# Side-chain swaps in a minibinder for an Hpt domain-containing protein

The target is an Hpt domain-containing protein from Phaeodactylibacter sp.

Target sequence: MQHRYIQLDYLEKMAGGDPKTRREMLQMLAEELEKSGARLKTLREEQNQQELQWLCHHLKSTLSFVGNEQLAKTNKGLEQLLQQKTDFEPLIPLLFQIENLITKALQELLRELKRN

Starting binder: MTPAERARIERRRALALGGLRYVLRLMAGDPEADIREGAREFVEAAQVYHRNPDDPDLEDPFFIDALRWVLRDHPDLLPEELRRLVEQ

Predicted starting complex, target first:
């Protein structure tokens, strides 16, 4: 399967070759990306840097399953800026980039789930 | 499929789904009781997996980081044998 925004090799490794586990992990990952995208938008609108820092830190593990290098890199850069206690304005372009990449990855995960 | 292969698949499945479910609940900001229940389920799966000599070592950063979060937030749930894995 050719994907632009996800790479499932790690997810498949963690599923241990079991198709039922793979499908359940894909479903949970898609649900998480939808929730995380919505939460990122809310926290951006509230300018809640403390919760954004927490979320970026913990998203690292979820993003390993998504397998999108640009998304992981952008999240790491955002986490670093949040640790530096920067003004909020420099964070905004990275937040929109992360939200867009999450939307794209979610679309591919949902498409993968429909293929069985 | 042999019974041993089926048992190994089920242990791996419990570990993978338990770990992912716990981390997803934590990141989604679910109610604390649901996060704690997920942590309990994950720890039980990790302990079963860890104790079985036929399974690979529990060394993947995803599971180790998840166990560290259990230790941080729910230390009463983490048995000593698993604490040793995350204190290294």
């Amino acid at each position: 399967m050719q994907h632009r925004y996800i790479q499932l090799d790690y997810l498949e490794k963690m599923a241990g070759g079991d198709p039922k586990t793979r499908r359940e992990m894909l479903q949970m990952l898609a649900e998480e990306l939808e929730k995380s995208g919505a939460r990122l938008k809310t926290l951006r609108e509230e300018q809640n840097q403390q919760e954004l820092q927490w979320l970026c830190h913990h998203l690292k593990s979820t993003l390993s399953f998504v397998g999108n290098e640009q998304l992981a890199k952008t999240n790491k850069g955002l986490e670093q800026l949040l640790q530096q206690k920067t003004d909020f304005e420099p964070l905004i372009p990275l937040l929109f980039q992360i939200e867009n990449l999450i939307t794209k990855a979610l679309q591919e995960l949902l498409r993968e789930l429909k293929r069985n | 499929m042999t019974p041993a292969e089926r048992a190994r698949i089920e242990r791996r499945r419990a570990l993978a789904l338990g770990g992912l479910r716990y981390v997803l609940r934590l990141m989604a900001g679910d109610p604390e009781a649901d996060i704690r229940e997920g942590a309990r389920e994950f720890v039980e799966a990790a302990q079963v997996y860890h104790r079985n000599p036929d399974d690979p070592d529990l060394e993947d950063p995803f599971f180790i980081d998840a166990l560290r979060w259990v230790l941080r937030d729910h230390p009463d749930l983490l048995p000593e044998e698993l604490r040793r894995l995350v204190e290294q």

All structures and binding changes here are computational predictions, not experimental observations.

## E81D

Q: The binder's Glu81, in helix 4, has no steady target contact. Would shortening it to aspartate tighten or loosen the grip?

A: Neither, the model predicts. Asp81 also stays clear of the target. The starting binder remains the template, the best design so far, on which each variant is built.

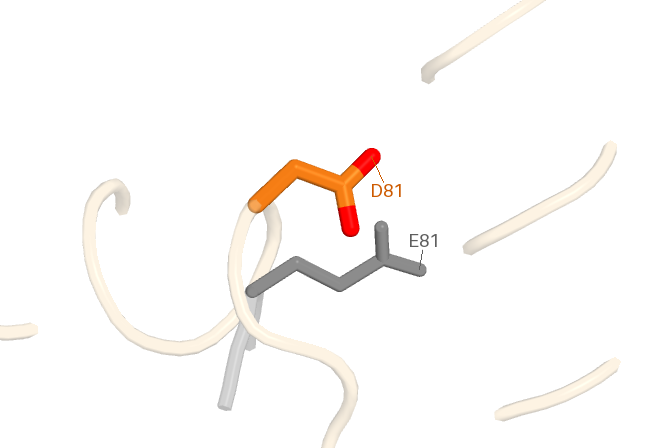
Close-up of E81D, with the old side chain gray and the new one orange; target residues, blue elsewhere, are too distant to appear. Throughout, dashed lines are the polar contacts of just the one model drawn; a bond that most other predictions lack is treated as absent in the text.

## W69N

Q: Trp69, in binder helix 3, rests against the target's His58. How does a swap to asparagine rate?

A: Neutral, by prediction. Asn69 makes no lasting contact, which suggests the tryptophan contributes little. The template stays.

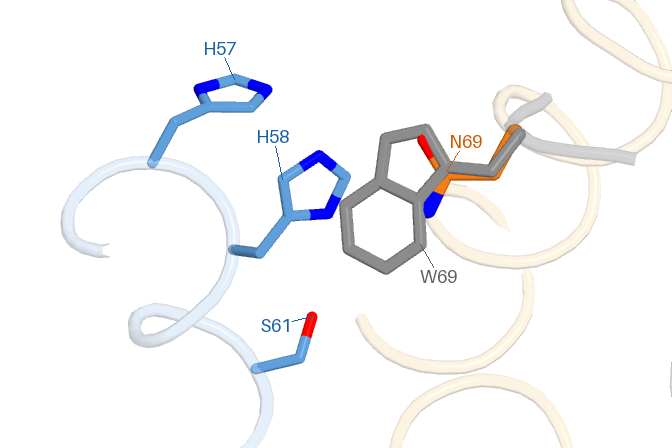
W69N beside target residues His57, His58 and Ser61.

## L17Q

Q: Leu17, in binder helix 1, lies against the target's Thr21, Glu24 and Met28. What verdict does glutamine get?

A: Unfavourable; predicted binding drops sharply. The model cannot place this variant confidently, so its contacts are unknown. A polar amide probably suits this partly greasy patch poorly.

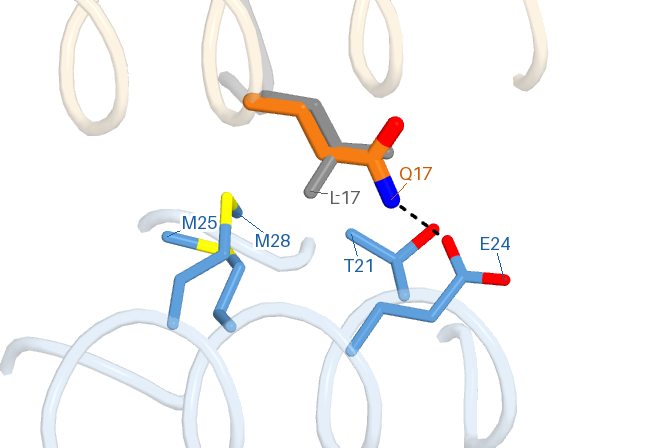
L17Q among target residues Thr21, Glu24, Met25 and Met28.

## M27T and W69F

Q: Met27, in binder helix 1, touches the target's His58 and Leu59, and binder Trp69 also meets His58. Does swapping them to threonine and phenylalanine do anything?

A: Yes, it strengthens predicted binding, and this variant becomes the template. Thr27 keeps the Leu59 contact and hydrogen-bonds to the His58 backbone, while Phe69 still leans on His58. Binder Asp30 also gains a salt bridge to target Lys35. Threonine's hydroxyl may help, but this variant cannot separate the swaps.

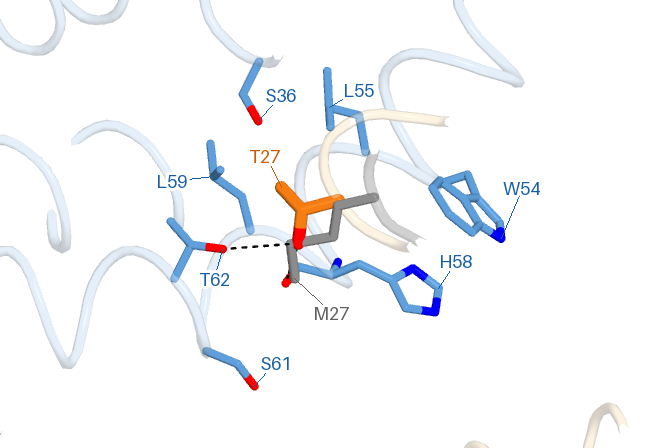
M27T with target residues including Ser36, His58 and Leu59.

## L20F

Q: Leu20, in binder helix 1, nestles against the target's Met25, Met28 and Phe65. Would phenylalanine tighten or loosen the grip?

A: Loosen it, the model says. Phe20 keeps those partners and reaches target Leu29, but binder Thr27 loses its hydrogen bond to the His58 backbone. The bulkier ring may nudge the helix out of position.

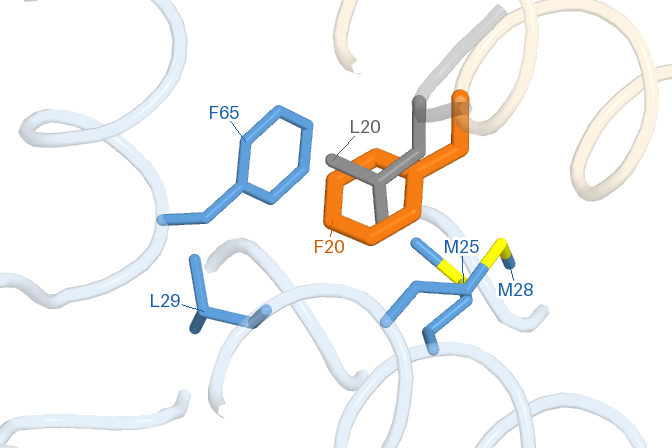
L20F against target residues Met25, Met28, Leu29 and Phe65.

## R72E

Q: Arg72, in binder helix 3, hydrogen-bonds to the target's His58. How does reversing its charge with glutamate rate?

A: Highly beneficial, by prediction, so R72E joins M27T and W69F in the template. Glu72 lies against target His57 and hydrogen-bonds to it. Elsewhere, binder Arg21 replaces Arg13 in a salt bridge with target Glu24. An acid plausibly suits these histidines, which can donate hydrogen bonds and sometimes carry positive charge.

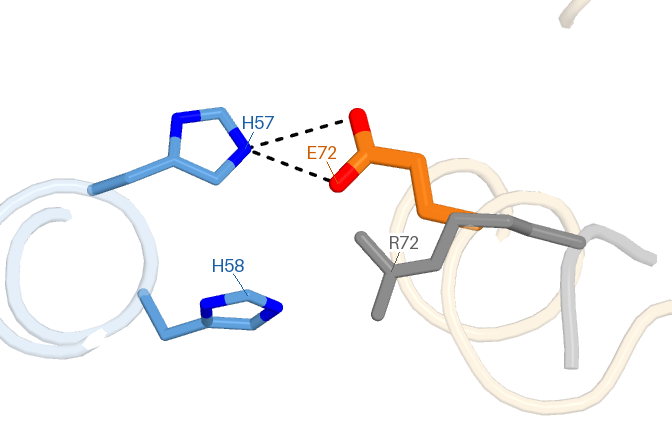
R72E next to target residues His57 and His58.

## T27M

Q: The binder's Thr27 now touches the target's Leu55, His58 and Leu59. Its backbone hydrogen-bonds to target Ser36 and Arg39, and its hydroxyl to Ser36. What verdict does restoring methionine get?

A: Unfavourable; computed binding falls steeply. Met27 keeps the packing and the Arg39 bond and reaches target Thr62, but the bonds to Ser36 vanish. This isolates the value of threonine in this template, probably as a compact hydrogen-bonding anchor.

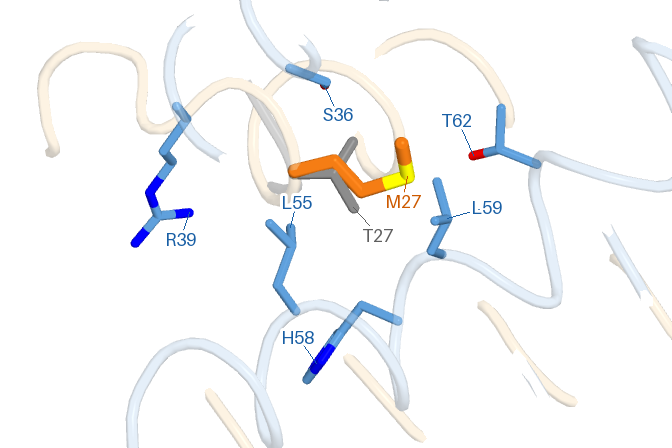
T27M with target residues including Ser36, Arg39 and Thr62.

## V48T and F69E

Q: Val48, in binder helix 2, has no steady target contact, while binder Phe69 sits against the target's His57, His58 and Lys60. Do threonine at 48 and glutamate at 69 change anything?

A: Yes, they greatly weaken modelled binding. Glu69 only grazes the histidines. Losing the ring may not be the whole story, since an earlier template tolerates asparagine here. Another acid near the binder's Glu72 and Asp73 could be unwelcome, or Thr48 could disturb the fold.

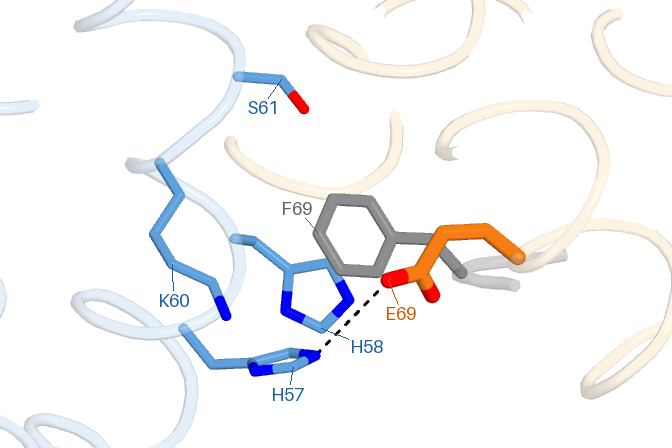
F69E facing target residues His57, His58, Lys60 and Ser61.

## R12Q and V23T

Q: In binder helix 1, Arg12 sits near the target's similarly charged Lys13, and Val23 brushes target Ser61 and Thr62. Would glutamine at 12 and threonine at 23 tighten or loosen the grip?

A: Neither, going by the prediction. Gln12 skims target Lys13 and Met14, and Thr23 settles against Ser61. Removing the like-charge pairing brings no evident gain in this combination, and the template stays.

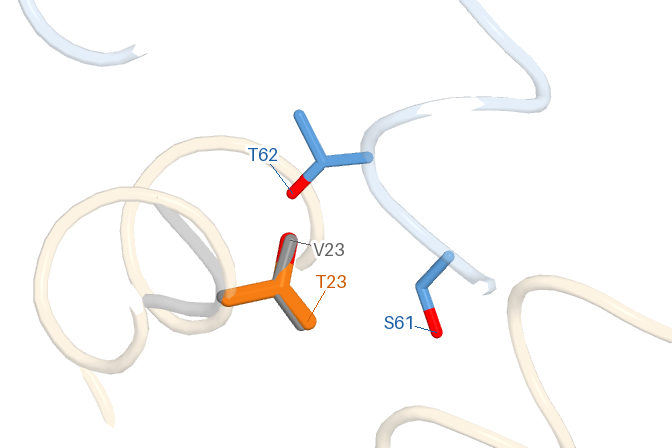
V23T alongside target residues Ser61 and Thr62.

## V23T and T27M

Q: The binder's Val23 lightly contacts target Ser61 and Thr62, and its Thr27 bonds to target Ser36 and Arg39. How does threonine at 23 with methionine at 27 rate?

A: Very harmful, the model predicts. Thr23 hardly reaches Thr62, and Met27 loses the Ser36 bonds. Since T27M does similar damage alone, it is the likely cause.

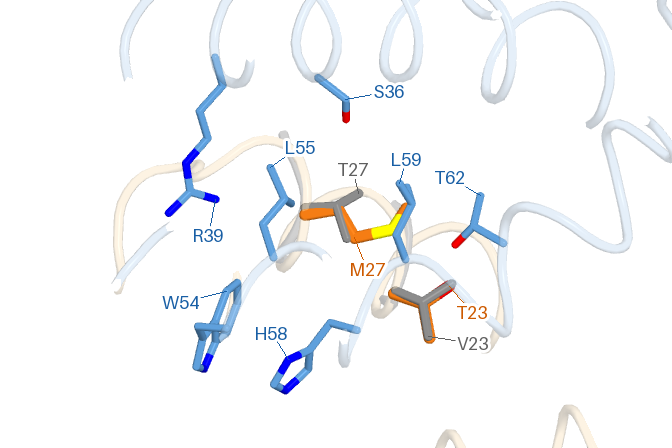
T27M and V23T with target residues including Ser36, Arg39 and Thr62.

## T27M and E81D

Q: Binder Thr27 holds target Ser36, while binder Glu81 lies off the interface. What is the verdict on methionine at 27 with aspartate at 81?

A: Unfavourable; expected binding goes far down. Met27 gives up target Ser36 and His58, and Asp81 finds no partner. Again, the lost threonine probably accounts for it.

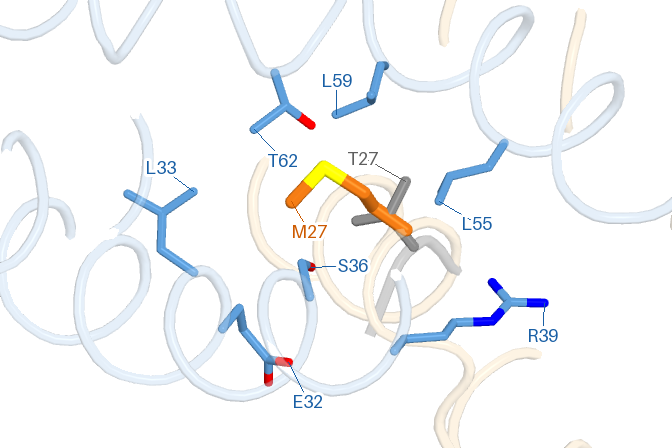
T27M with target residues including Ser36, Leu55 and Leu59.

## I9L

Q: Ile9, in binder helix 1, has no stable target contact in this template. Does leucine there do anything?

A: Not really; the prediction is neutral. Leu9 is just as uninvolved, so the template keeps isoleucine.

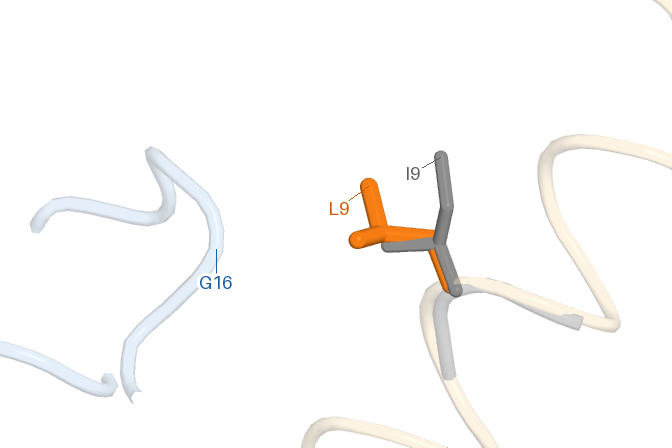
I9L near target residue Gly16.

## D60N

Q: Asp60, in a binder loop, touches and hydrogen-bonds to the target's Tyr10 and forms a salt bridge with its Lys13. Would asparagine tighten or loosen the grip?

A: Loosen it considerably, in the model. Asn60 still touches Tyr10 but loses the hydrogen bond and the salt bridge. The side chains are nearly the same shape, which points to the charged carboxylate as what matters.

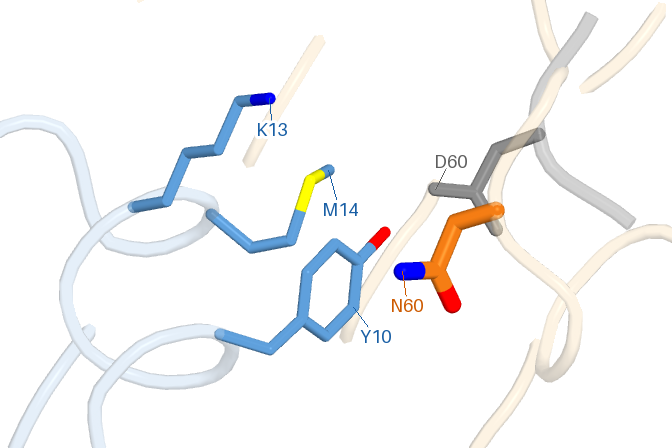
D60N beside target residues Tyr10, Lys13 and Met14.

## I9L and T27M

Q: Binder Ile9 lacks a steady partner, and binder Thr27 bonds to target Ser36 and Arg39. How does leucine at 9 with methionine at 27 rate?

A: Harmful, by prediction. Leu9 stays out of contact, and Met27 again misses Ser36. The contacts don't clearly explain why the loss is milder than in the other T27M variants.

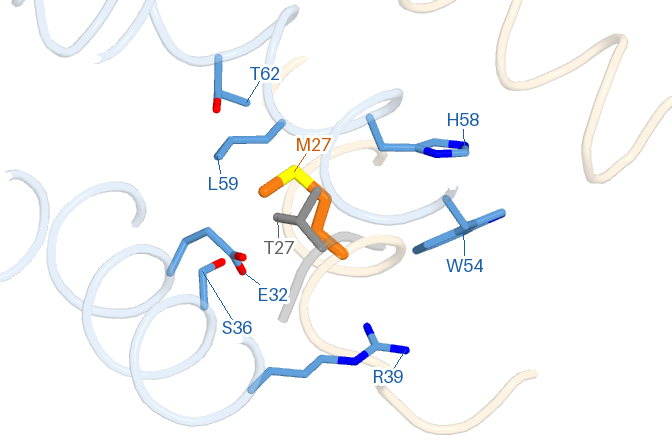
T27M with target residues including Ser36, Arg39 and His58.

## L24R

Q: Leu24, in binder helix 1, tucks among the target's Met28, Leu29, Glu32 and Thr62. What verdict does arginine get?

A: Unfavourable; predicted binding plunges. Arg24 forms a salt bridge with target Glu31 but abandons the leucine's packing. The charge pair seems a poor trade for a snug hydrophobic fit.

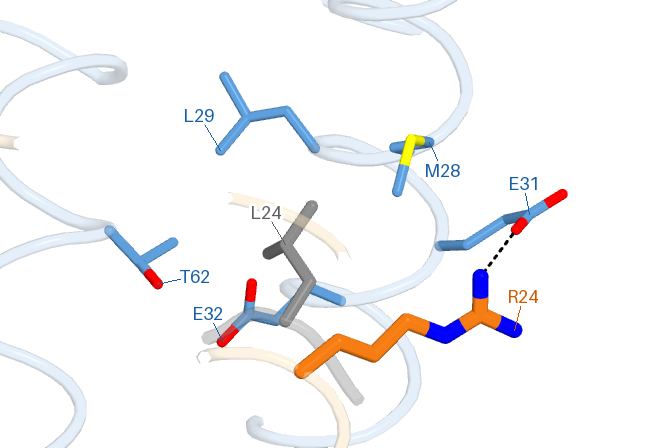
L24R among target residues Met28, Leu29, Glu31, Glu32 and Thr62.

## V23I and E72K

Q: Binder Val23 grazes target Ser61 and Thr62, and binder Glu72 hydrogen-bonds to target His57. Do isoleucine at 23 and lysine at 72 make any difference?

A: Yes, computed binding is much weaker. Ile23 only brushes Ser61, and Lys72 has no lasting contact. The swaps are not tested separately, but harm from lysine would fit glutamate's advantage over arginine, which is also positive.

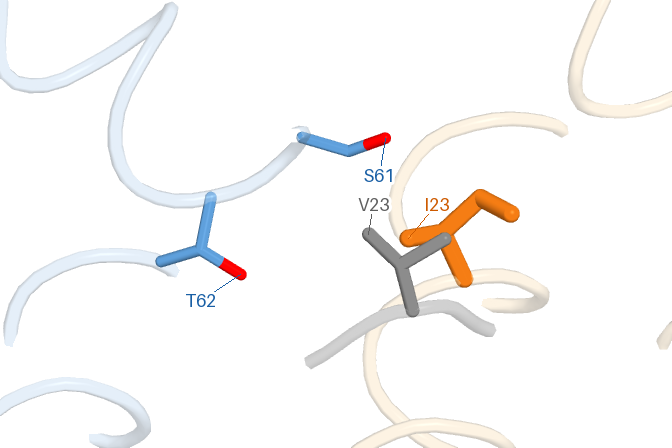
V23I next to target residues Ser61 and Thr62.

## D60A

Q: The binder's Asp60 engages target Tyr10 and Lys13. Would trimming it to alanine tighten or loosen the grip?

A: Loosen it greatly, the model predicts. Like asparagine, Ala60 touches Tyr10 without the hydrogen bond or the Lys13 salt bridge, again suggesting that the acid is needed.

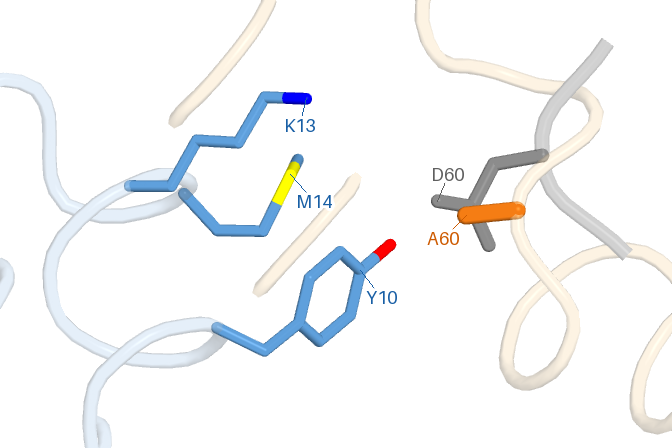
D60A beside target residues Tyr10, Lys13 and Met14.

## What this target wants

The best design is the template carrying M27T, W69F and R72E. It is predicted to bind far better than the starting binder, with a confidently modelled interface.

Final binder: MTPAERARIERRRALALGGLRYVLRLTAGDPEADIREGAREFVEAAQVYHRNPDDPDLEDPFFIDALRFVLEDHPDLLPEELRRLVEQ

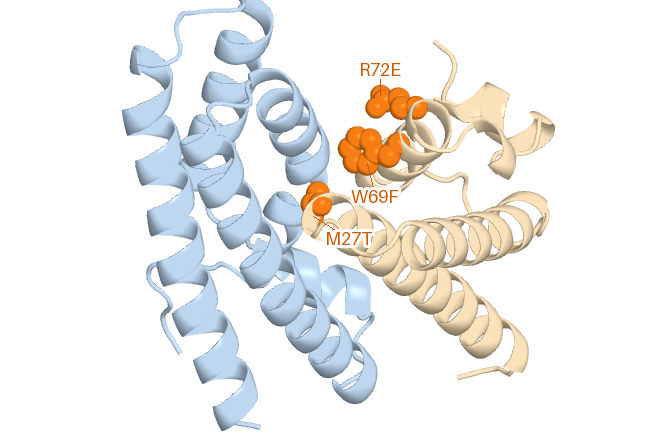
The whole final complex, with the target pale blue, the binder pale orange, and the M27T, W69F and R72E side chains as orange spheres.

The predictions favor a hydrophobic centre flanked by polar anchors. The binder's Leu17, Leu20 and Leu24 cover the target surface around Met25, Met28 and Leu29. Binder Phe62 and Phe63 add packing on target Met14, though neither is varied here.

Around that centre, the model prefers a small hydroxyl-bearing threonine at binder position 27 for target Ser36, aspartate at 60 for target Tyr10 and Lys13, and glutamate at 72 for target His57. Phenylalanine at 69 fits against the target's histidines, although its own benefit is never isolated.

The predictions argue against a polar side chain at binder position 17, extra bulk at 20, arginine at 24, methionine at 27 and loss of the acid at 60. Positive charge at 72 also looks costly, as may glutamate at 69, which appears only alongside V48T. Conservative swaps away from the contacts, at 9 and 81, are expected to change little.